Designing a minibinder against phosphatidylglycerophosphatase A

The surface this binder covers is largely helical, with leucine, isoleucine and aromatic side chains beside an arginine and a loop methionine. It belongs to the target, bacterial phosphatidylglycerophosphatase A, and the 84-residue minibinder meets it mainly with its first two helices.

Target sequence: MGRSFTLKESIAFYMATVGGLGKSLEGRMPGTAVTLLALLIRWIYEADWYTISILFILGVWSSERLSKFLGERDPSPIVIDEFVGYFVAMWNLDEIMLLPSFFLFRLLDIVKPFPVNLFERLPGGWGIMMDDVAAGFLTNGLILLGLWFWGMVR

Starting binder sequence: MTEMLKATIIMNIMAIADLLAKFDEAKKAGDKKEAHRLKRKLIELADLLKMAAEVYYIFVPEDEEFVEYALDTGDETLEIVHNN

Predicted structure:
């Protein structure tokens, strides 16, 4: 029999899957769907550093709990890392970059190039969250570099 | 914005080419876990590529040859990984 969820496990599940969206879309790019949701929210709301930090901490906790409950190191329904990572990717960027940042962030999160792949060694929820945060930082940096280069060429 | 979007599509195509090479190497080595891991990544990248190409077409419909190339690349990638 599957074990029933405690209240704590239910809370962790919905946090880690962003309201269950990661589970309901499993096998159909749940991370992309959640990143699109983050894009739509970022379009109308610019989260400050404080808000992003709180979401990160909640993400580490909820991802750790769900990982332990399912017995998997990085369960596919976990998508809070993509949500947080996209806000990192869009940090202090103009909303005109919403789409390039979206596709670049998703690309880097899927491929996990250096240094993103280094964070896969971290235990539990830290590993799950940090590689997406690293992908977010890399995305942000590449967008800024592209804007700087484009300004020089013009 | 459209220049940055095109750049991300090009990077996506390059990433697919790299992972397809690694997928073929994993199959030759008999590493079924790695081949399966790469297959999942390739499916995700192909779907992302096609989505990005369709969005790009909305903003730059005159660049239809590039869009068609990107969509064809995505379709071919999915075909390769599903047939293996």

Every structure and binding effect described here is computed, not measured. Each step edits the parent sequence, meaning the best design so far. Target residues are labelled as such, and all others are the binder's.

1. Is it true that M51->L and A52->G, in helix 2, would leave binding unaffected? Result: Yes, predicted binding is essentially unaffected, and the parent sequence stays. Leucine keeps methionine's contact with target F103 but loses target T32, while glycine only grazes the F103 ring that alanine rested against. These losses appear tolerable here.

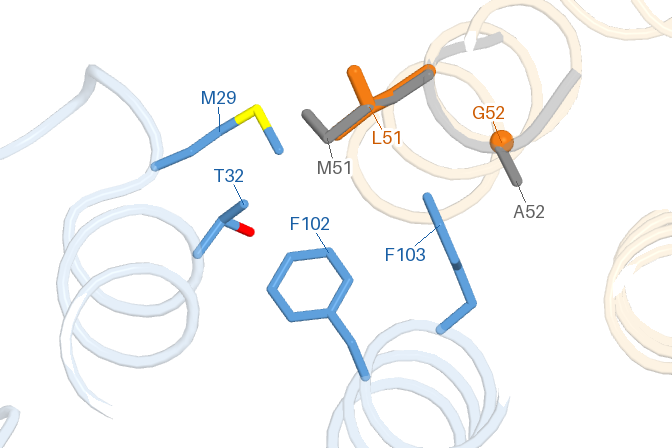
M51->L and A52->G near target T32 and F103, with old side chains gray, new ones orange and target residues blue. Here and below, any dashes link polar atoms that lie close in one sampled model; the description keeps to bonds found in a majority of the models.

2. Would you keep or drop the variant with E3->N and L45->F? Result: Drop it; predicted binding suffers greatly. In the parent sequence, E3 lies against target W150 and L45 against target L107, I110 and V111. The variant cannot be placed reliably, so its contacts are unknown. A ring may be too bulky at position 45, but neither edit is tested alone.

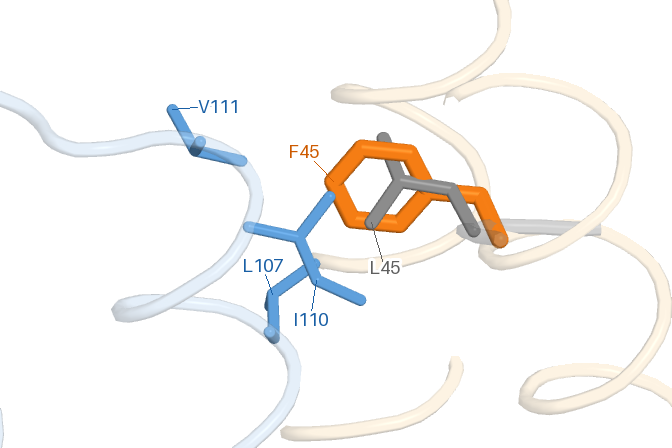
L45->F with target L107, I110 and V111.

3. Evaluate K41->V, E44->D, L48->E and A52->M, all in helix 2: better binder, worse binder, or equivalent? Result: A worse binder by prediction, so it is discarded. V41 loses lysine's hydrogen bond to the backbone of target V111. E48 still meets target R106 but gives up leucine's contacts with target F103 and L107, while D44 and M52 keep their partners. A carboxylate among hydrophobic groups is plausibly costly, though the other edits may contribute.

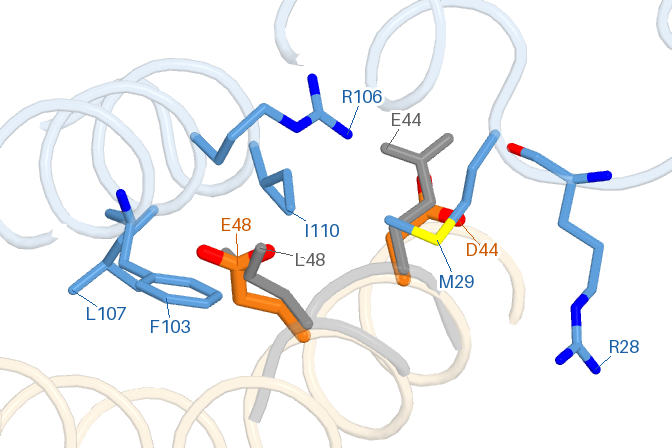
L48->E and E44->D beside target F103, R106, L107 and I110.

4. Is the variant with E3->T, L5->I, L45->F and L48->M better than the parent sequence, worse, or the same? Result: Far worse in predicted binding, and it is set aside. The original residues reach target F103, R106, L107, I110, V111 and W150, but no dependable arrangement emerges for their replacements. Sharing L45->F with step 2 makes that edit a suspect, without proving it responsible.

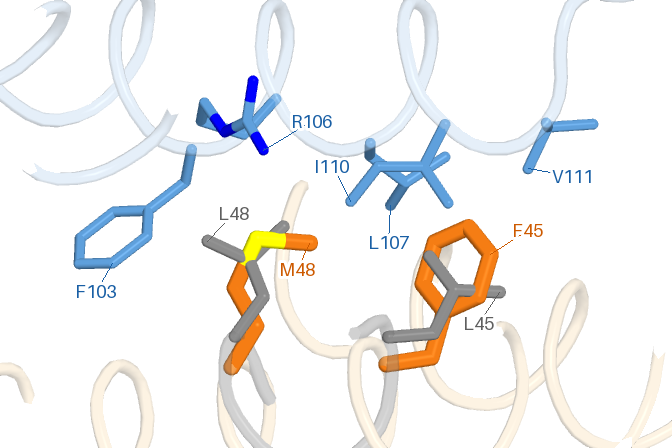
L48->M and L45->F with target F103, R106, L107, I110 and V111.

5. Would L5->Y, in helix 1, leave binding unaffected? Result: Yes, computed binding is about the same, so the parent sequence stands. Tyrosine rests on target F103 as leucine does, while M4 loses target P100. The larger side chain finds no new partner in this setting.

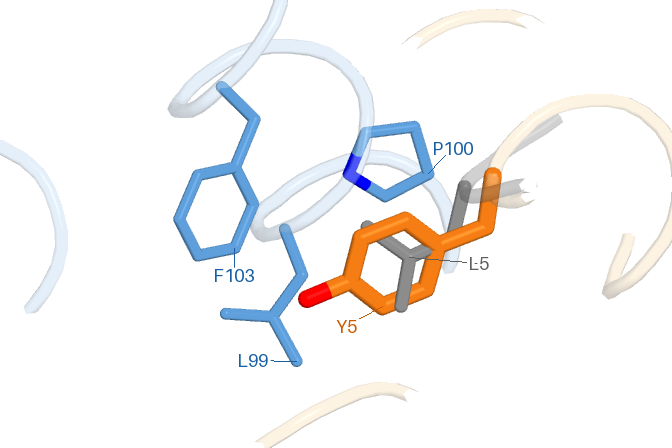
L5->Y near target L99, P100 and F103.

6. Would you keep or drop the combination of T8->I, N12->H, I43->H and A52->I? Result: Keep it; predicted binding improves, and this becomes the parent sequence. In helix 1, I8 retains target P100 and L104, H12 retains target L107, and both add target F103. I52 meets that ring as alanine did, and position 43 has no lasting contact before or after. Replacing threonine's hydroxyl with hydrocarbon probably suits this nonpolar patch, although no single edit can take the credit.

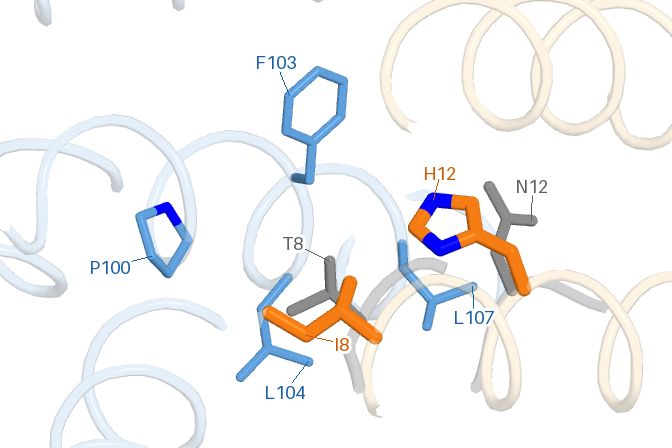
T8->I and N12->H beside target P100, F103, L104 and L107.

7. Evaluate L48->F: better binder, worse binder, or equivalent? Result: A worse binder as modelled, so leucine stays. Leucine touches target F103 and R106, and phenylalanine adds target M29, T32, F102 and I110. However, M11 loses target L104 and L107, and L45 also loses target L107. The ring may wedge neighbouring side chains away, so local gains need not improve the whole interface.

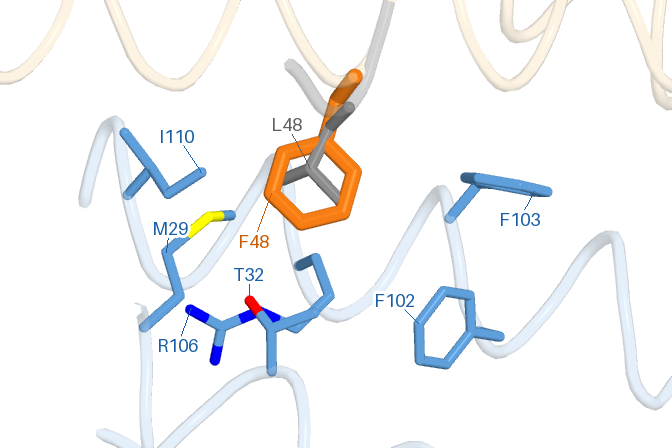
L48->F among target M29, T32, F102, F103, R106 and I110.

8. With K41->P, E44->L, I52->T and V55->I, is binding better, worse, or the same? Result: Predicted binding is worse, and the edits are dropped. L44 keeps glutamate's packing but loses its hydrogen bond to target T32 and salt bridge with target R106. P41 loses lysine's hydrogen bond to the backbone of target I110, and proline can distort a helix. T52 still touches target F103 and I55 adds target L99, apparently too little compensation.

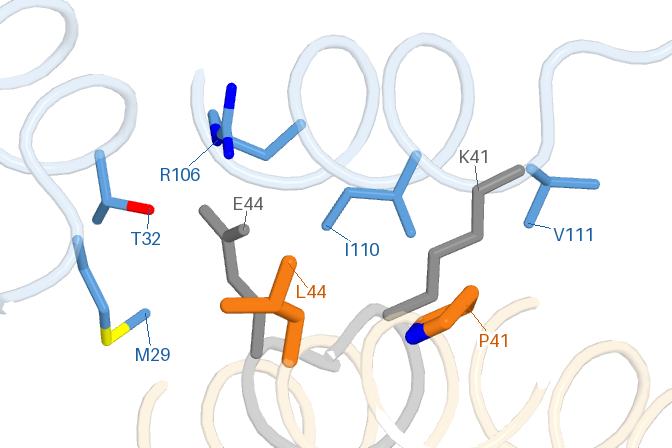
E44->L and K41->P near target M29, T32, R106 and I110.

9. Is it true that D47->M, in helix 2, would leave binding unaffected? Result: No, binding is predicted to rise, and the edit is carried forward. Both side chains lie against target M29, in a loop. With the partner unchanged, the likely explanation is chemistry: a flexible, nonpolar methionine suits another methionine better than a charged aspartate, which prefers water.

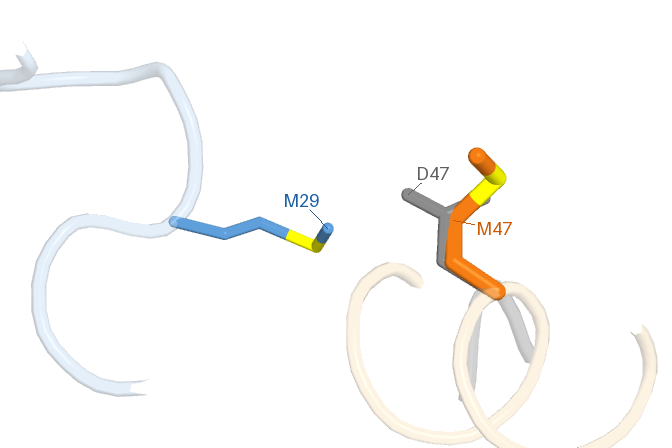
D47->M beside target M29.

10. Would you keep or drop H36->R with L71->K? Result: Either way; predicted binding hardly shifts, and the parent sequence is retained. Position 36 in helix 2 and position 71 in helix 3 make no persistent target contact in either version, which probably explains the indifference.

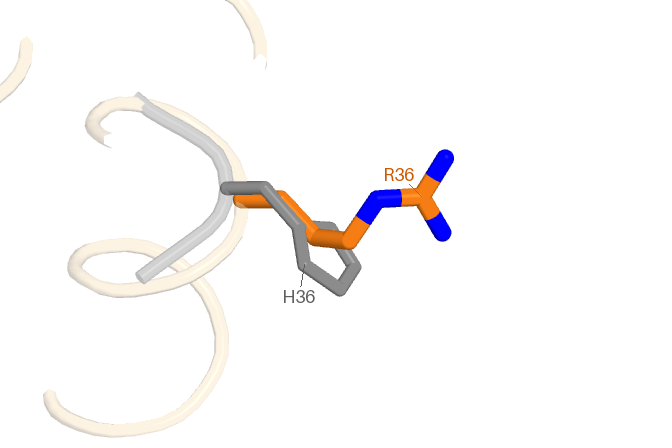
H36->R, with no target residue close enough to be drawn.

11. Evaluate L5->S with I8->A: better binder, worse binder, or equivalent? Result: A far worse binder by prediction, so neither is kept. L5 rests on target P100, and I8 on target P100, F103 and L104, whereas the small replacements hold no steady contact. M4 also loses target M97, P100 and G146. Together, the edits seem to remove the hydrophobic bulk that seats helix 1.

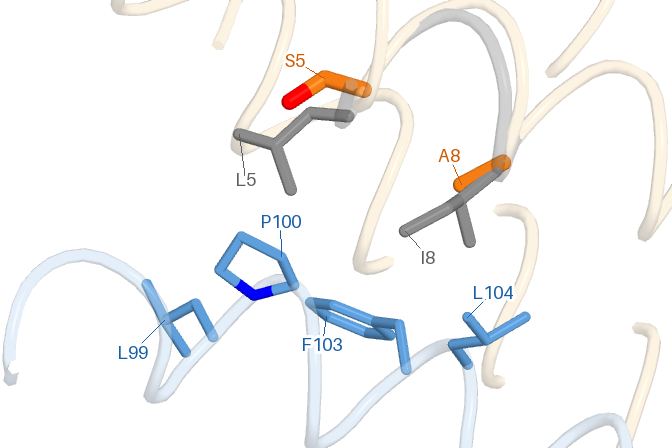
I8->A and L5->S near target L99, P100, F103 and L104.

12. Is the variant with M1->I and M51->L better than the parent sequence, worse, or the same? Result: Far worse in computed binding, so both methionines stay. At the binder's amino terminus, I1 keeps target I96 and P100 but loses target M97. L51 still meets target F103, while V55 loses it. M51->L is tolerated in step 1, which points toward M1->I, but the background differs, and these modest contact changes do not explain so large a drop.

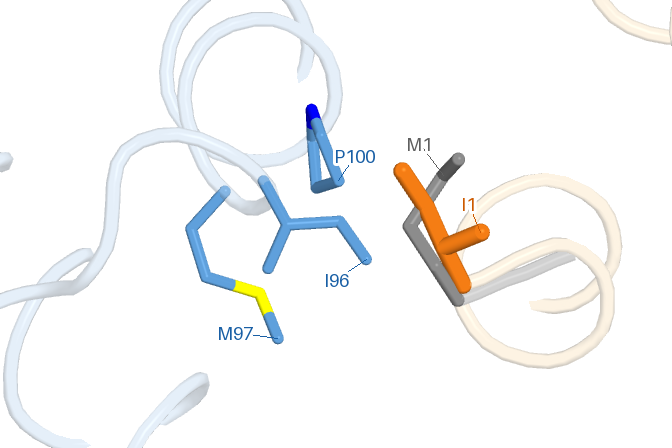
M1->I beside target I96, M97 and P100.

13. Would E3->R and A15->S, in helix 1, leave binding unaffected? Result: Yes, expected binding is essentially unchanged, and the parent sequence remains. Arginine lies against target W150 as glutamate does, suggesting that this contact depends little on charge. Position 15 only brushes target L107 and V111 with either residue.

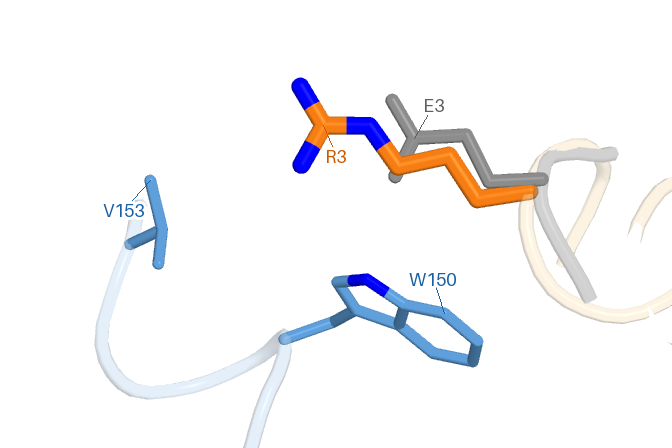
E3->R near target W150 and V153.

14. Would you keep or drop the variant with L5->I, K41->R, E44->Y and L45->G? Result: Drop it; predicted binding falls steeply. R41 trades lysine's hold on target I110 for a salt bridge with target E120. Y44 keeps only target M29, losing glutamate's polar links. G45 loses target L107 and scarcely reaches target I110, and I5 eases away from target P100. The new salt bridge seems unable to offset these combined losses.

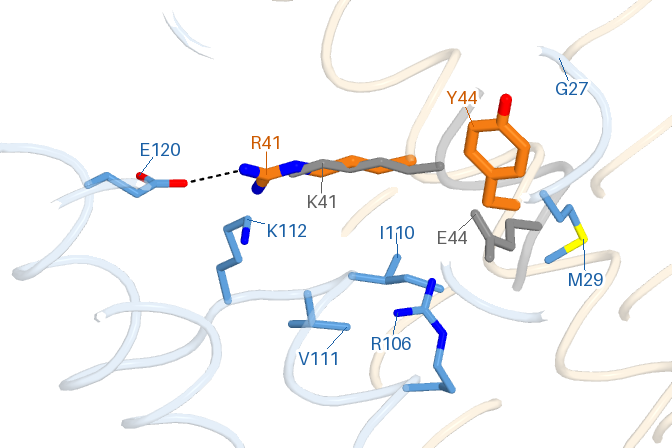
E44->Y and K41->R among target M29, R106, I110 and E120.

15. Evaluate L5->Y with D63->E: better binder, worse binder, or equivalent? Result: A better binder as modelled, and both edits enter the parent sequence. Tyrosine keeps leucine's contact with target P100 and adds target L99, while L48 gains target F102. Loop position 63 has no steady contact either way. In step 5, tyrosine meets target F103 instead and brings no gain, so its value may depend on the intervening edits, though D63->E could also contribute.

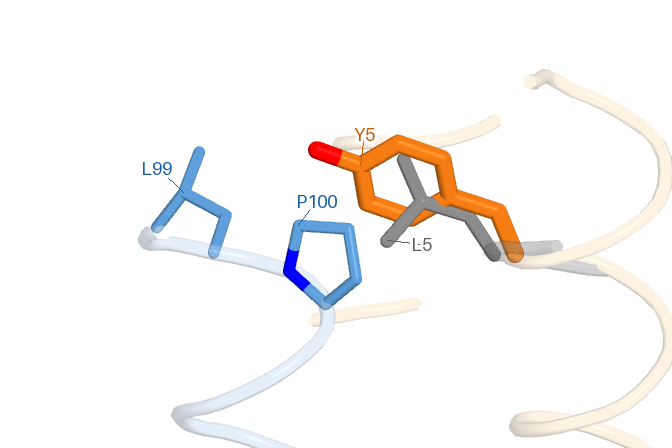
L5->Y beside target L99 and P100.

16. Is the H12->F variant better than the parent sequence, worse, or the same? Result: About the same in predicted binding, so histidine stays. Both rings contact target F103 and L107. Elsewhere, L45 gains target V111 and I8 loses target F103, changes that may cancel out.

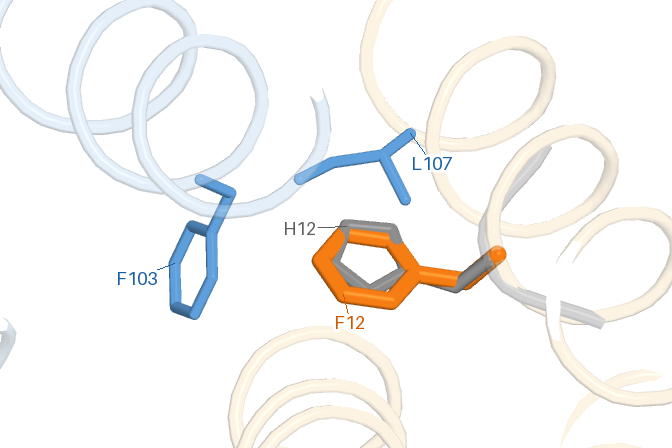
H12->F beside target F103 and L107.

The best design comes from step 15 and is predicted to bind far better than the start, with a confidently modelled interface. It carries L5->Y, T8->I, N12->H, I43->H, D47->M, A52->I and D63->E.

Final binder sequence: MTEMYKAIIIMHIMAIADLLAKFDEAKKAGDKKEAHRLKRKLHELAMLLKMIAEVYYIFVPEEEEFVEYALDTGDETLEIVHNN

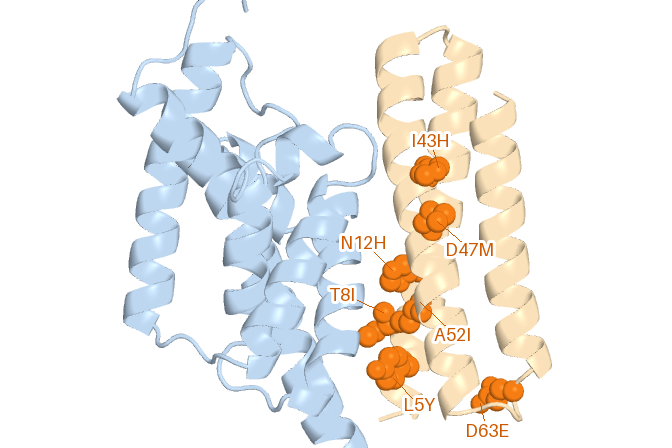
The whole final complex, with the target pale blue, the binder pale orange and side chains that differ from the start as orange spheres.

The predictions favor broad hydrophobic coverage of the target helix from L99 to I110. Binder helix 1 supplies Y5, a bulky aliphatic residue at 8, M11 and either ring tested at 12, while M1 and M4 extend coverage to target M97 and L147 respectively. On helix 2, they favor leucines at 45 and 48, nonpolar residues at 51 and 52 against target F103, and methionine at 47 against target M29, the only gain traced to a single edit. They also favor keeping the polar anchors: K41 to the backbone of target I110, and E44 to target T32 and R106.

Positions 3, 15, 36 and 71 appear tolerant of the edits in steps 10 and 13. The predictions argue directly against phenylalanine at 48. From combined edits, they also discourage shrinking 5 and 8 together, phenylalanine or glycine at 45, glutamate at 48, and replacing M1, K41 or E44.